A helical minibinder against an Acidobacteriota peptidase A2 domain protein

The surface covered by the binder consists mainly of strands and loops, with a little helix, and it mixes aromatic side chains with charged and polar ones. It belongs to a peptidase A2 domain-containing protein from an Acidobacteriota bacterium, and the target sequence may be just one domain of that protein. The binder is a three-helix miniprotein of 76 residues.

Target sequence: MKSFLAAGDMAYSLTFDRLIGYDNGRSGIEVDVELRLSDAQVGFKAKIDTGASFCIFSREYGERLGIKIEDGFLKSFLTPTGSFQAYGHWVTLVVDILEFDSQVFFSREEGFFPNVLGRQGWLDRIQLAIVDHKGSLFVSGVDDA

Starting binder: SQIDPDEAYREANKSRSFQGIQDSLISFLENNSATPEQKAEIKSYFLVQYNYMDNKYGIKDPKQIEDSKRIMELLQ

The two are predicted to dock like this:
């Protein structure tokens, strides 16, 4: 479909390499994540969170990669109800076919933790478009560093 | 201290290469004074990355080796 553009109106277009489907009936936008370290790998779902500064995952997944969690880079994170601690580790972060060497954090505490894909280590490595009424993510890596 | 360790991590993480991260850390540490506590945090940040890169790719470039030594000197 084509629309008329008046002088002074700007149309922008972006080109993407990948299309990822998600269930737009859930309370968050979740995608499949795989983490790799050496010969180990683990897969789980994580929520895209443009408001999160980092990628933060449940301790369990770091342990399944063979990581001793407390050997990582310790950082405290603020929440509305207080704070929690997590340890930064470098892993291969994989979403769809895109792979990144990324620092991610694993929660110090055991038990449930909402897995989030945030800015440093993921969003800052990609171009992303969300068409939520179609449940569609358009993604390309921004790599040429 | 005026050095914000989170600022150092943010700048280093913008690099997409291991050498670029080393360059950023050296520049930051050479232009700022850090407390022993801040140095320990930066050291932990650097070492987790160094070990990952060495395990995955092998660190053999003489410049990367020398720059890693420089970083450890600056963190003493």

Structures and outcomes alike were computed rather than measured, with each shift in binding reflecting how a structure prediction model judged the variant's interface. Each step was made on, and compared with, the best design up to that point, called the reference. Changes were always to the binder, and target residues are identified as such.

Step 1. Glutamate went in place of Tyr57, a helix 3 residue that lay against target Asp101 and hydrogen-bonded to it. This was predicted to weaken binding greatly, and the change was dropped. The model could no longer place the binder reliably. Glutamate removed the ring and its hydrogen-bond donor while bringing a negative charge toward another carboxylate, so lost contact and repulsion probably both contributed.

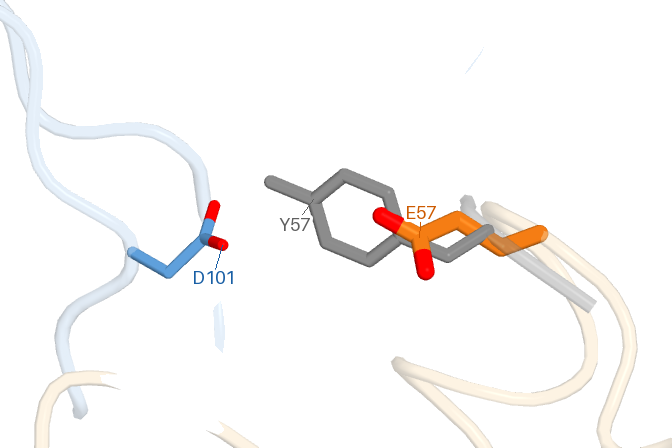
Glutamate in place of Tyr57 near target Asp101, with the old side chain in gray, the new one in orange and the target in blue. Here and below, any dashes link polar atoms that lie close in one sampled model; some don't hold up in repeat predictions, and the text doesn't count them.

Step 2. This variant had lysine in place of Arg10, alanine in place of Tyr45 and aspartate in place of Gln49. Arg10, in helix 1, only grazed target Gln120. In helix 3, Tyr45 rested on target Phe73 and Gln103, and Gln49 on target Trp90. The modelled interface deteriorated sharply, and none of the changes was kept. No dependable pose emerged. Losing the tyrosine ring and setting a charge beside the tryptophan were both plausible causes, but they could not be separated.

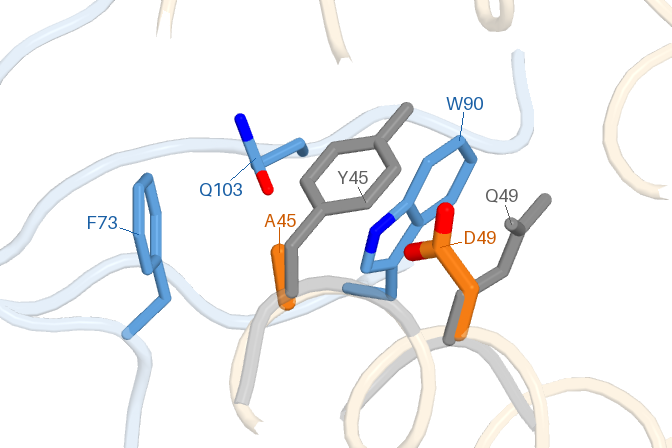
Alanine in place of Tyr45 and aspartate in place of Gln49, overlaid on the reference pose with target Phe73, Trp90 and Gln103.

Step 3. Phenylalanine was tried in place of Ser44, which made only light contact from helix 3 with target Gly72 and Phe73. The change was predicted to destabilize the complex severely and was discarded. The binder's position became uncertain. Serine probably sat in a gap too narrow for a ring, a reminder that light contact need not mean spare room.

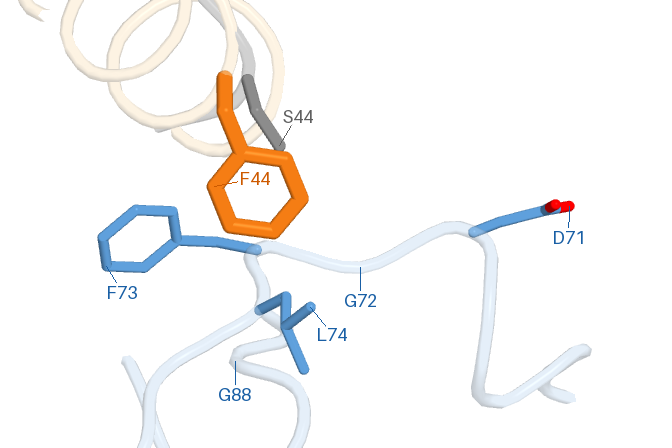
Phenylalanine in place of Ser44, overlaid on the reference pose near target Asp71, Gly72 and Phe73.

Step 4. The changes were asparagine in place of Tyr9, glutamine in place of Arg16 and glutamate in place of Gln49. Tyr9, in helix 1, leaned on target Phe73, and Gln49 on target Trp90. The loop residue Arg16 lay against target Val142, hydrogen-bonding to its backbone, and against target Arg125 despite their like charges. Together these were predicted to impair binding heavily, so the reference stood. No trustworthy arrangement was found. Any relief of repulsion between the arginines may have been outweighed by lost packing, or by the acid near the tryptophan.

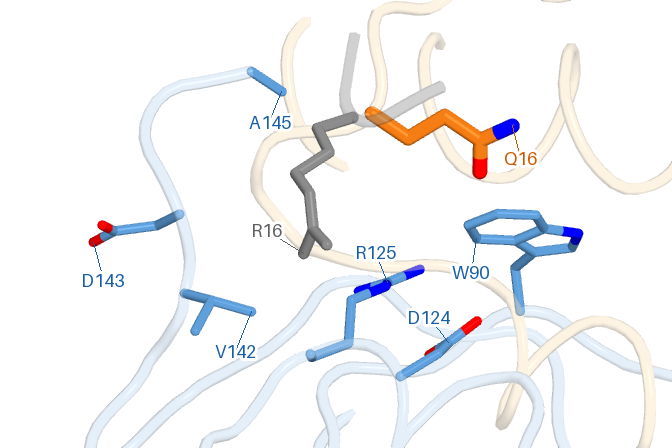
Glutamine in place of Arg16, overlaid on the reference pose near target Asp124, Arg125 and Val142.

Step 5. Phenylalanine in place of Tyr57 kept the ring that met target Asp101 but removed the hydroxyl. Binding was predicted to weaken drastically, and tyrosine stayed. The model failed to settle on a pose. Read alongside step 1, this suggested that the hydrogen bond from the hydroxyl to the aspartate mattered, and that a ring alone was not enough.

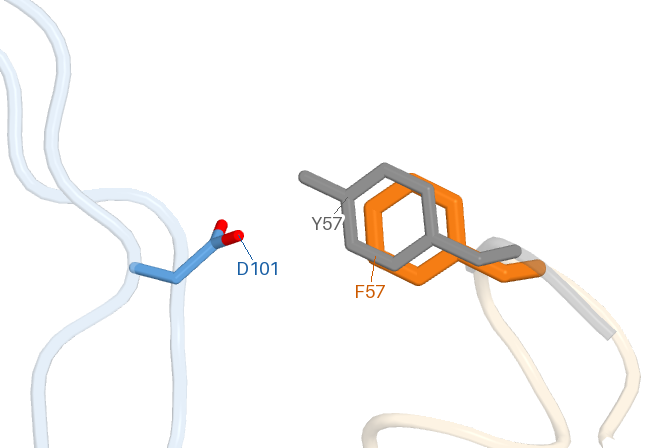
Phenylalanine in place of Tyr57 beside target Asp101.

Step 6. Leucine in place of Asn13 came with asparagine in place of Arg16 and phenylalanine in place of Tyr57. From helix 1, Asn13 brushed target Trp90, Gln103, Gln120 and Asp124. Arg16 met target Arg125 and Val142, and Tyr57 bonded to target Asp101. A major deterioration of the modelled interface followed, and the set was rejected. The docking was again unreliable. Because the Tyr57 change had done as much by itself, little could be learned about the other two.

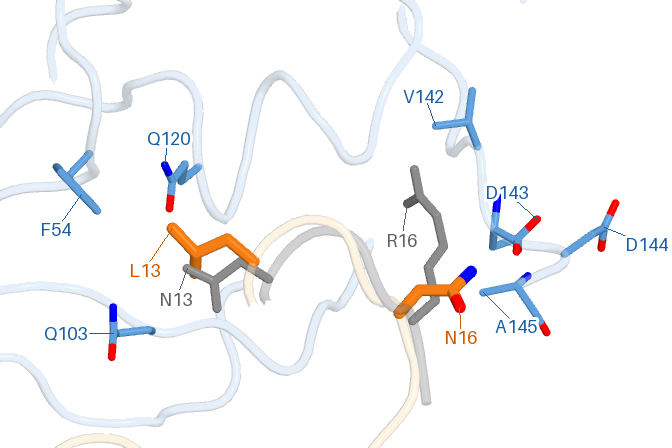
Asparagine in place of Arg16 and leucine in place of Asn13, overlaid on the reference pose with target Gln103, Gln120 and Val142.

Step 7. Glutamate was put in place of Tyr52. This helix 3 residue nestled against target Leu37, Trp90, Val91 and Asp101, and hydrogen-bonded to target Thr92 and Asp101. The complex was predicted to be strongly destabilized, so the change went no further. No credible pose remained. Tyrosine suited a site with both greasy and polar parts, whereas glutamate probably filled it poorly and repelled the aspartate.

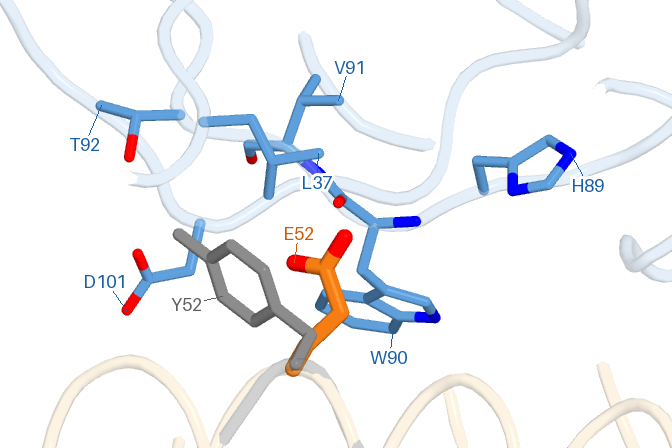
Glutamate in place of Tyr52, overlaid on the reference pose among target Leu37, Trp90, Val91, Thr92 and Asp101.

Step 8. Methionine in place of Tyr9, leucine in place of Arg16 and phenylalanine in place of Val48 were combined. Tyr9 had touched target Phe73, Arg16 target Arg125 and Val142, and Val48, in helix 3, target Gly72. The trio was predicted to weaken binding by a wide margin and was abandoned. The binder had no well-defined placement. Leucine could not reproduce arginine's side-chain hydrogen bonding, and phenylalanine may have crowded the glycine, but no single cause was established.

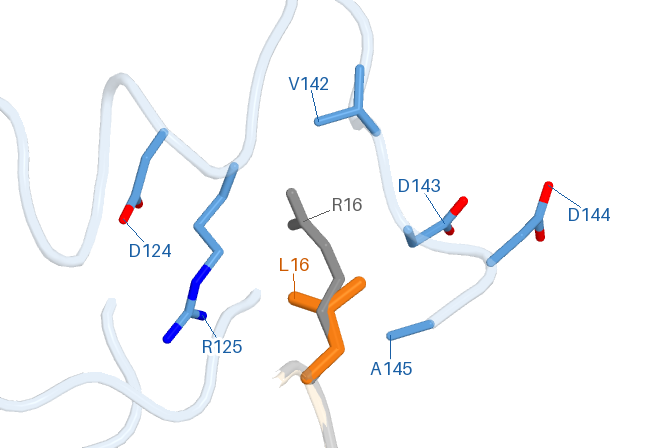
Leucine in place of Arg16, overlaid on the reference pose near target Arg125, Val142 and Asp144.

Step 9. Isoleucine in place of Val48 added one carbon to the side chain resting on target Gly72. Predicted binding was essentially unchanged, and the reference kept valine. Isoleucine preserved that contact and also reached target Phe73. There seemed to be room for a slightly larger branched residue, though the extra contact brought no evident benefit.

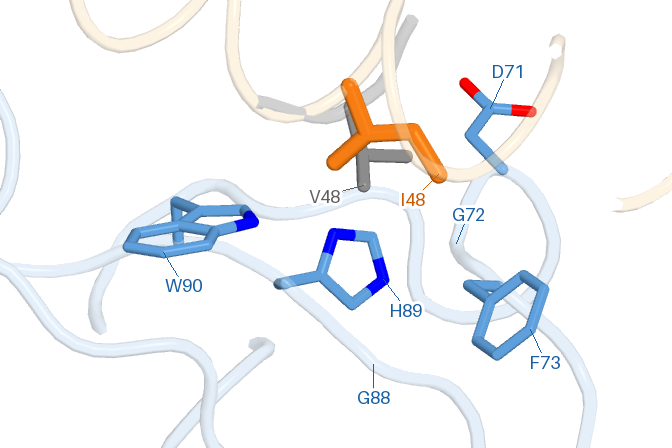
Isoleucine in place of Val48 near target Gly72, Phe73 and Trp90.

Step 10. Tyrosine went in place of Met53, a helix 3 residue with no consistent contact with the target. The modelled interface improved, and this variant became the reference. The new ring lay against target Trp90. Elsewhere, Asn13 gained a hydrogen bond to target Gln103 and a backbone one to target Arg125, while Glu41 in helix 3 settled against target Phe73. Covering more of the tryptophan probably helped seat the binder as a whole.

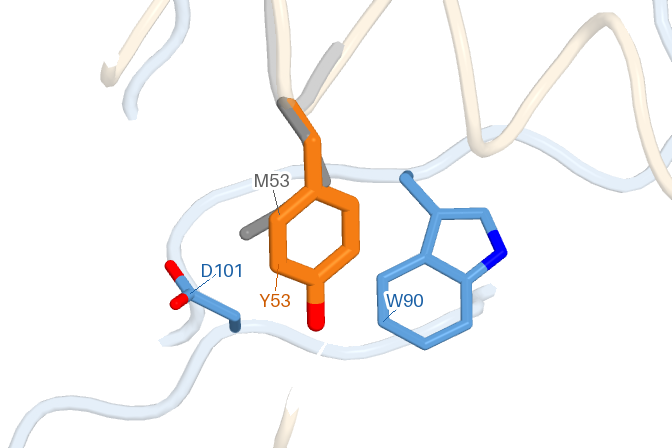
Tyrosine in place of Met53 with target Trp90 and Asp101.

Step 11. Tyrosine was tried in place of Asp6, the helix 1 residue that formed a salt bridge with target Lys75. This was predicted to impair binding severely, and aspartate was retained. The model lost its certainty about the pose. A neutral ring could not replace the charge pair, and its bulk may have been an added problem.

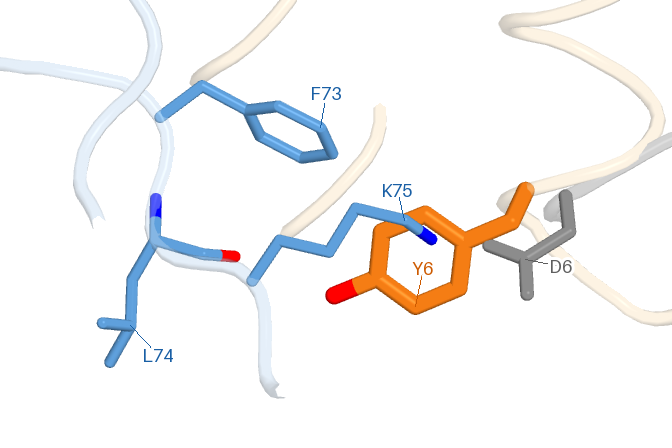
Tyrosine in place of Asp6, overlaid on the reference pose near target Phe73, Leu74 and Lys75.

Step 12. Helix 3 received tyrosine in place of Glu41, valine in place of Ser44 and histidine in place of Tyr52. Glu41 had rested on target Phe73, Ser44 had skimmed target Gly72 and Phe73, and Tyr52 had spanned the site between target Leu37, Trp90, Val91, Thr92 and Asp101. The result was a large predicted destabilization of the complex, and all were dropped. No convincing pose was produced. Histidine may have been too short to do tyrosine's job, although crowding at the other two positions was also possible.

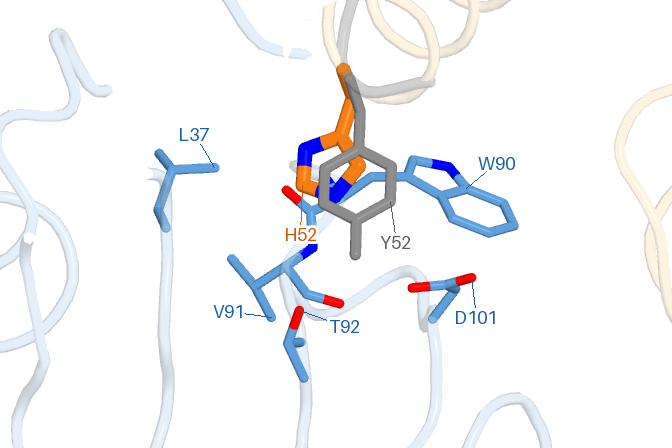
Histidine in place of Tyr52, overlaid on the reference pose among target Leu37, Trp90, Thr92 and Asp101.

Step 13. Here the changes were arginine in place of Lys14, alanine in place of Ser15 and histidine in place of Asn32. Lys14 and Ser15, at the end of helix 1, had only glancing contact with target Arg125 and Asp144, and the loop residue Asn32 had no regular partner on the target. The modelled interface deteriorated badly, leaving the reference as it was. The binder could not be placed with assurance. Such marginal contacts did not explain so large an effect.

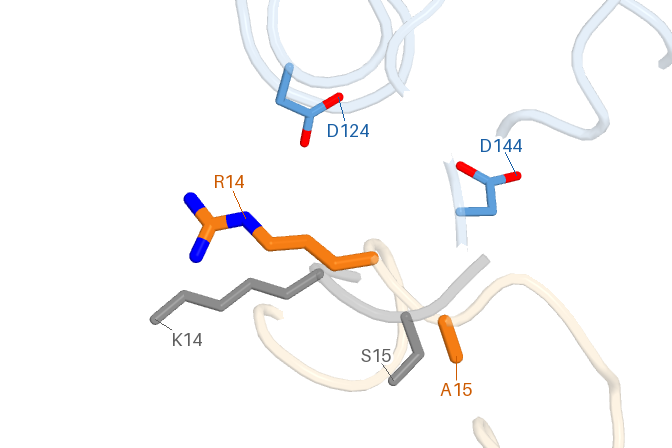
Arginine in place of Lys14 and alanine in place of Ser15 near target Asp124 and Asp144.

Step 14. This step used lysine in place of Pro5, alanine in place of Ile21 and phenylalanine in place of Tyr45. Pro5, in helix 1, had no lasting target contact, Ile21 reached target Trp90 from helix 2, and Tyr45 lay on target Phe73. The set was predicted to weaken binding and was not kept. Lys5 stayed clear of the target, Phe45 touched target Phe73, Trp90 and Gln103, and Ser15 gained a hydrogen bond to target Asp144. Ala21, however, no longer reached the tryptophan. That loss was a plausible cause, though it was not tested alone.

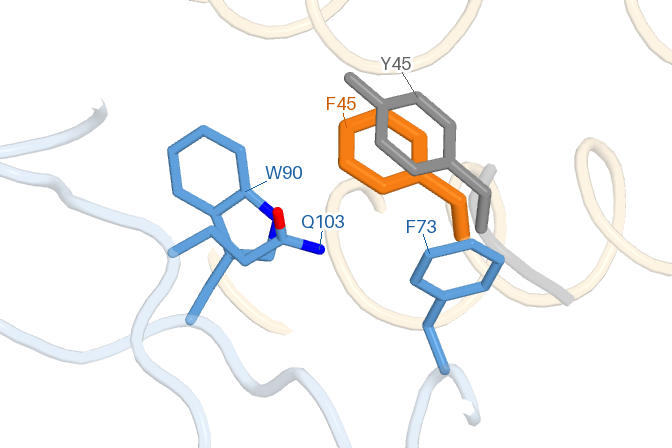
Phenylalanine in place of Tyr45 with target Phe73, Trp90 and Gln103.

Step 15. Arginine in place of Lys14 was joined by aspartate in place of Ser27 and alanine in place of Gln49. Lys14 had grazed target Arg125 and Asp144, Ser27 in helix 2 had no persistent target contact, and Gln49 had leaned on target Trp90. The combination was predicted to strengthen binding greatly and became the reference. Arg14 lightly touched target Asp124 and Arg125, Asp27 stayed off the interface, and Ala49 still met target Trp90. Val48 traded a contact with target His89 for one with that tryptophan, and Asn13 fitted against target Gln103. A small nonpolar residue at 49 may have let the helix sit more snugly, which would fit the poor showing of both sets with an acid there, but no change could be credited alone.

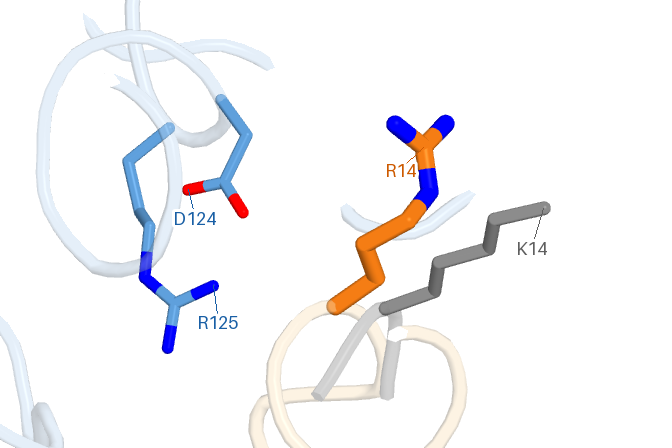
Arginine in place of Lys14 near target Asp124 and Arg125.

Step 16. The variant carried histidine in place of Asn32 and, in helix 3, valine in place of Ile42 and glutamate in place of Asn51. None of the old residues regularly touched the target. The modelled interface held about level, and the changes were not adopted. The new side chains also stayed out of contact, which probably explained the lack of effect.

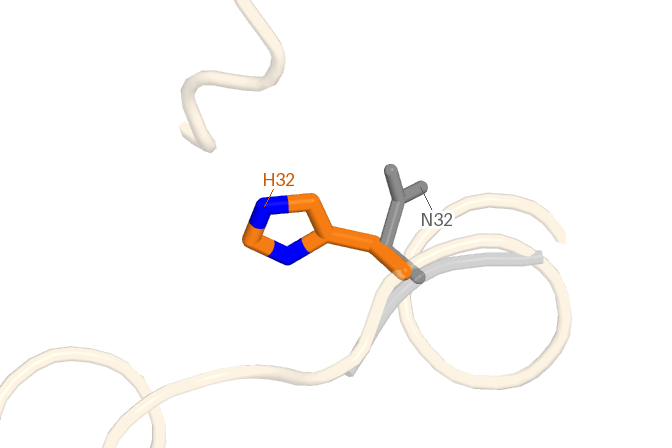
Histidine in place of Asn32, with no target residue near enough to be drawn.

Step 17. Alanine alone went in place of Ser15, which just brushed target Asp144. The change was predicted to impair binding, so serine remained. Ala15 grazed target Arg125, and the backbone of Arg14 gained a hydrogen bond to that residue. However, Arg10 lost its packing against target Gln120, and Asn13 lost both its packing and its hydrogen bond with target Gln103. The serine hydroxyl may have helped position helix 1. Its removal may also have contributed in step 13, whose other changes had since appeared in sets that did no predicted harm.

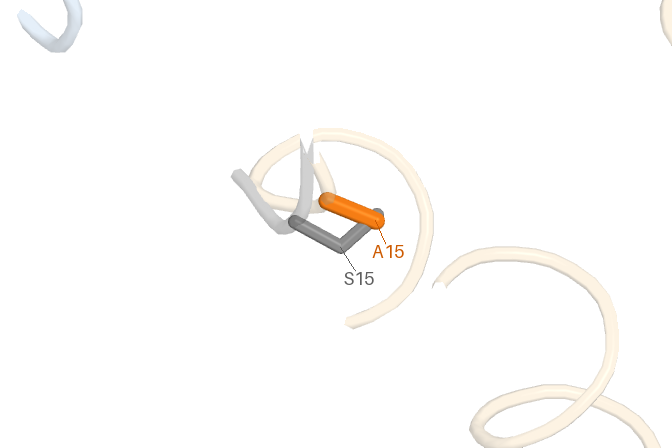
Alanine in place of Ser15, with no target residue close enough to appear.

The best design overall came from step 15. It had arginine in place of Lys14, aspartate in place of Ser27, alanine in place of Gln49 and tyrosine in place of Met53. Its interface was confidently modelled, and it was predicted to bind far better than the starting design.

Final binder: SQIDPDEAYREANRSRSFQGIQDSLIDFLENNSATPEQKAEIKSYFLVAYNYYDNKYGIKDPKQIEDSKRIMELLQ

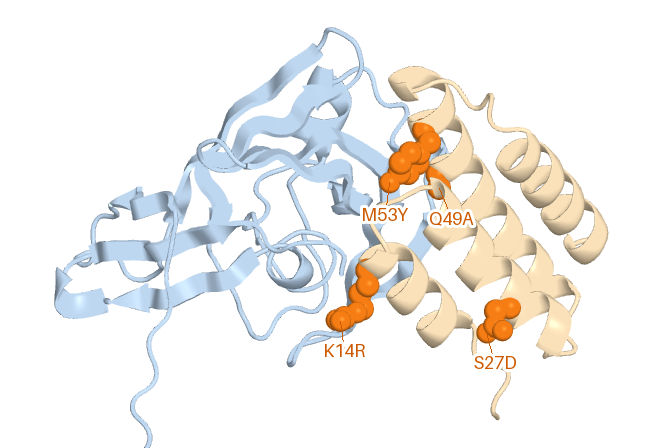
The whole final complex, with the target in pale blue, the binder in pale orange and the side chains that differ from the start as orange spheres.

At the centre of this surface, the predictions favored nonpolar cover for the target's aromatic residues. Binder Ile21, Tyr45, Val48, Ala49 and Tyr52 surrounded target Trp90, while Tyr9, Glu41 and Tyr45 covered target Phe73. Next to them, target Thr92 and Asp101 called for hydrogen-bond donors and a positive charge, supplied by Tyr52, Tyr57 and Lys56. Tyr53 was also favored, and in the final model it rested against target Asp101.

Around the edges, the predictions favored an acid at binder position 6 for target Lys75, and serine over alanine at 15. Asn13 bonded to target Gln103, Gln120 and Arg125, and Arg16 to target Val142 and Asp144, although neither was changed in isolation.

The clearest things to avoid, by these predictions, were acids facing target Asp101, loss of the Tyr57 hydroxyl or the Asp6 salt bridge, and a bulky ring at binder position 44. Acids at 49, a ring at 48 and a shortened side chain at 21 were also suspect, but only on the evidence of combined changes.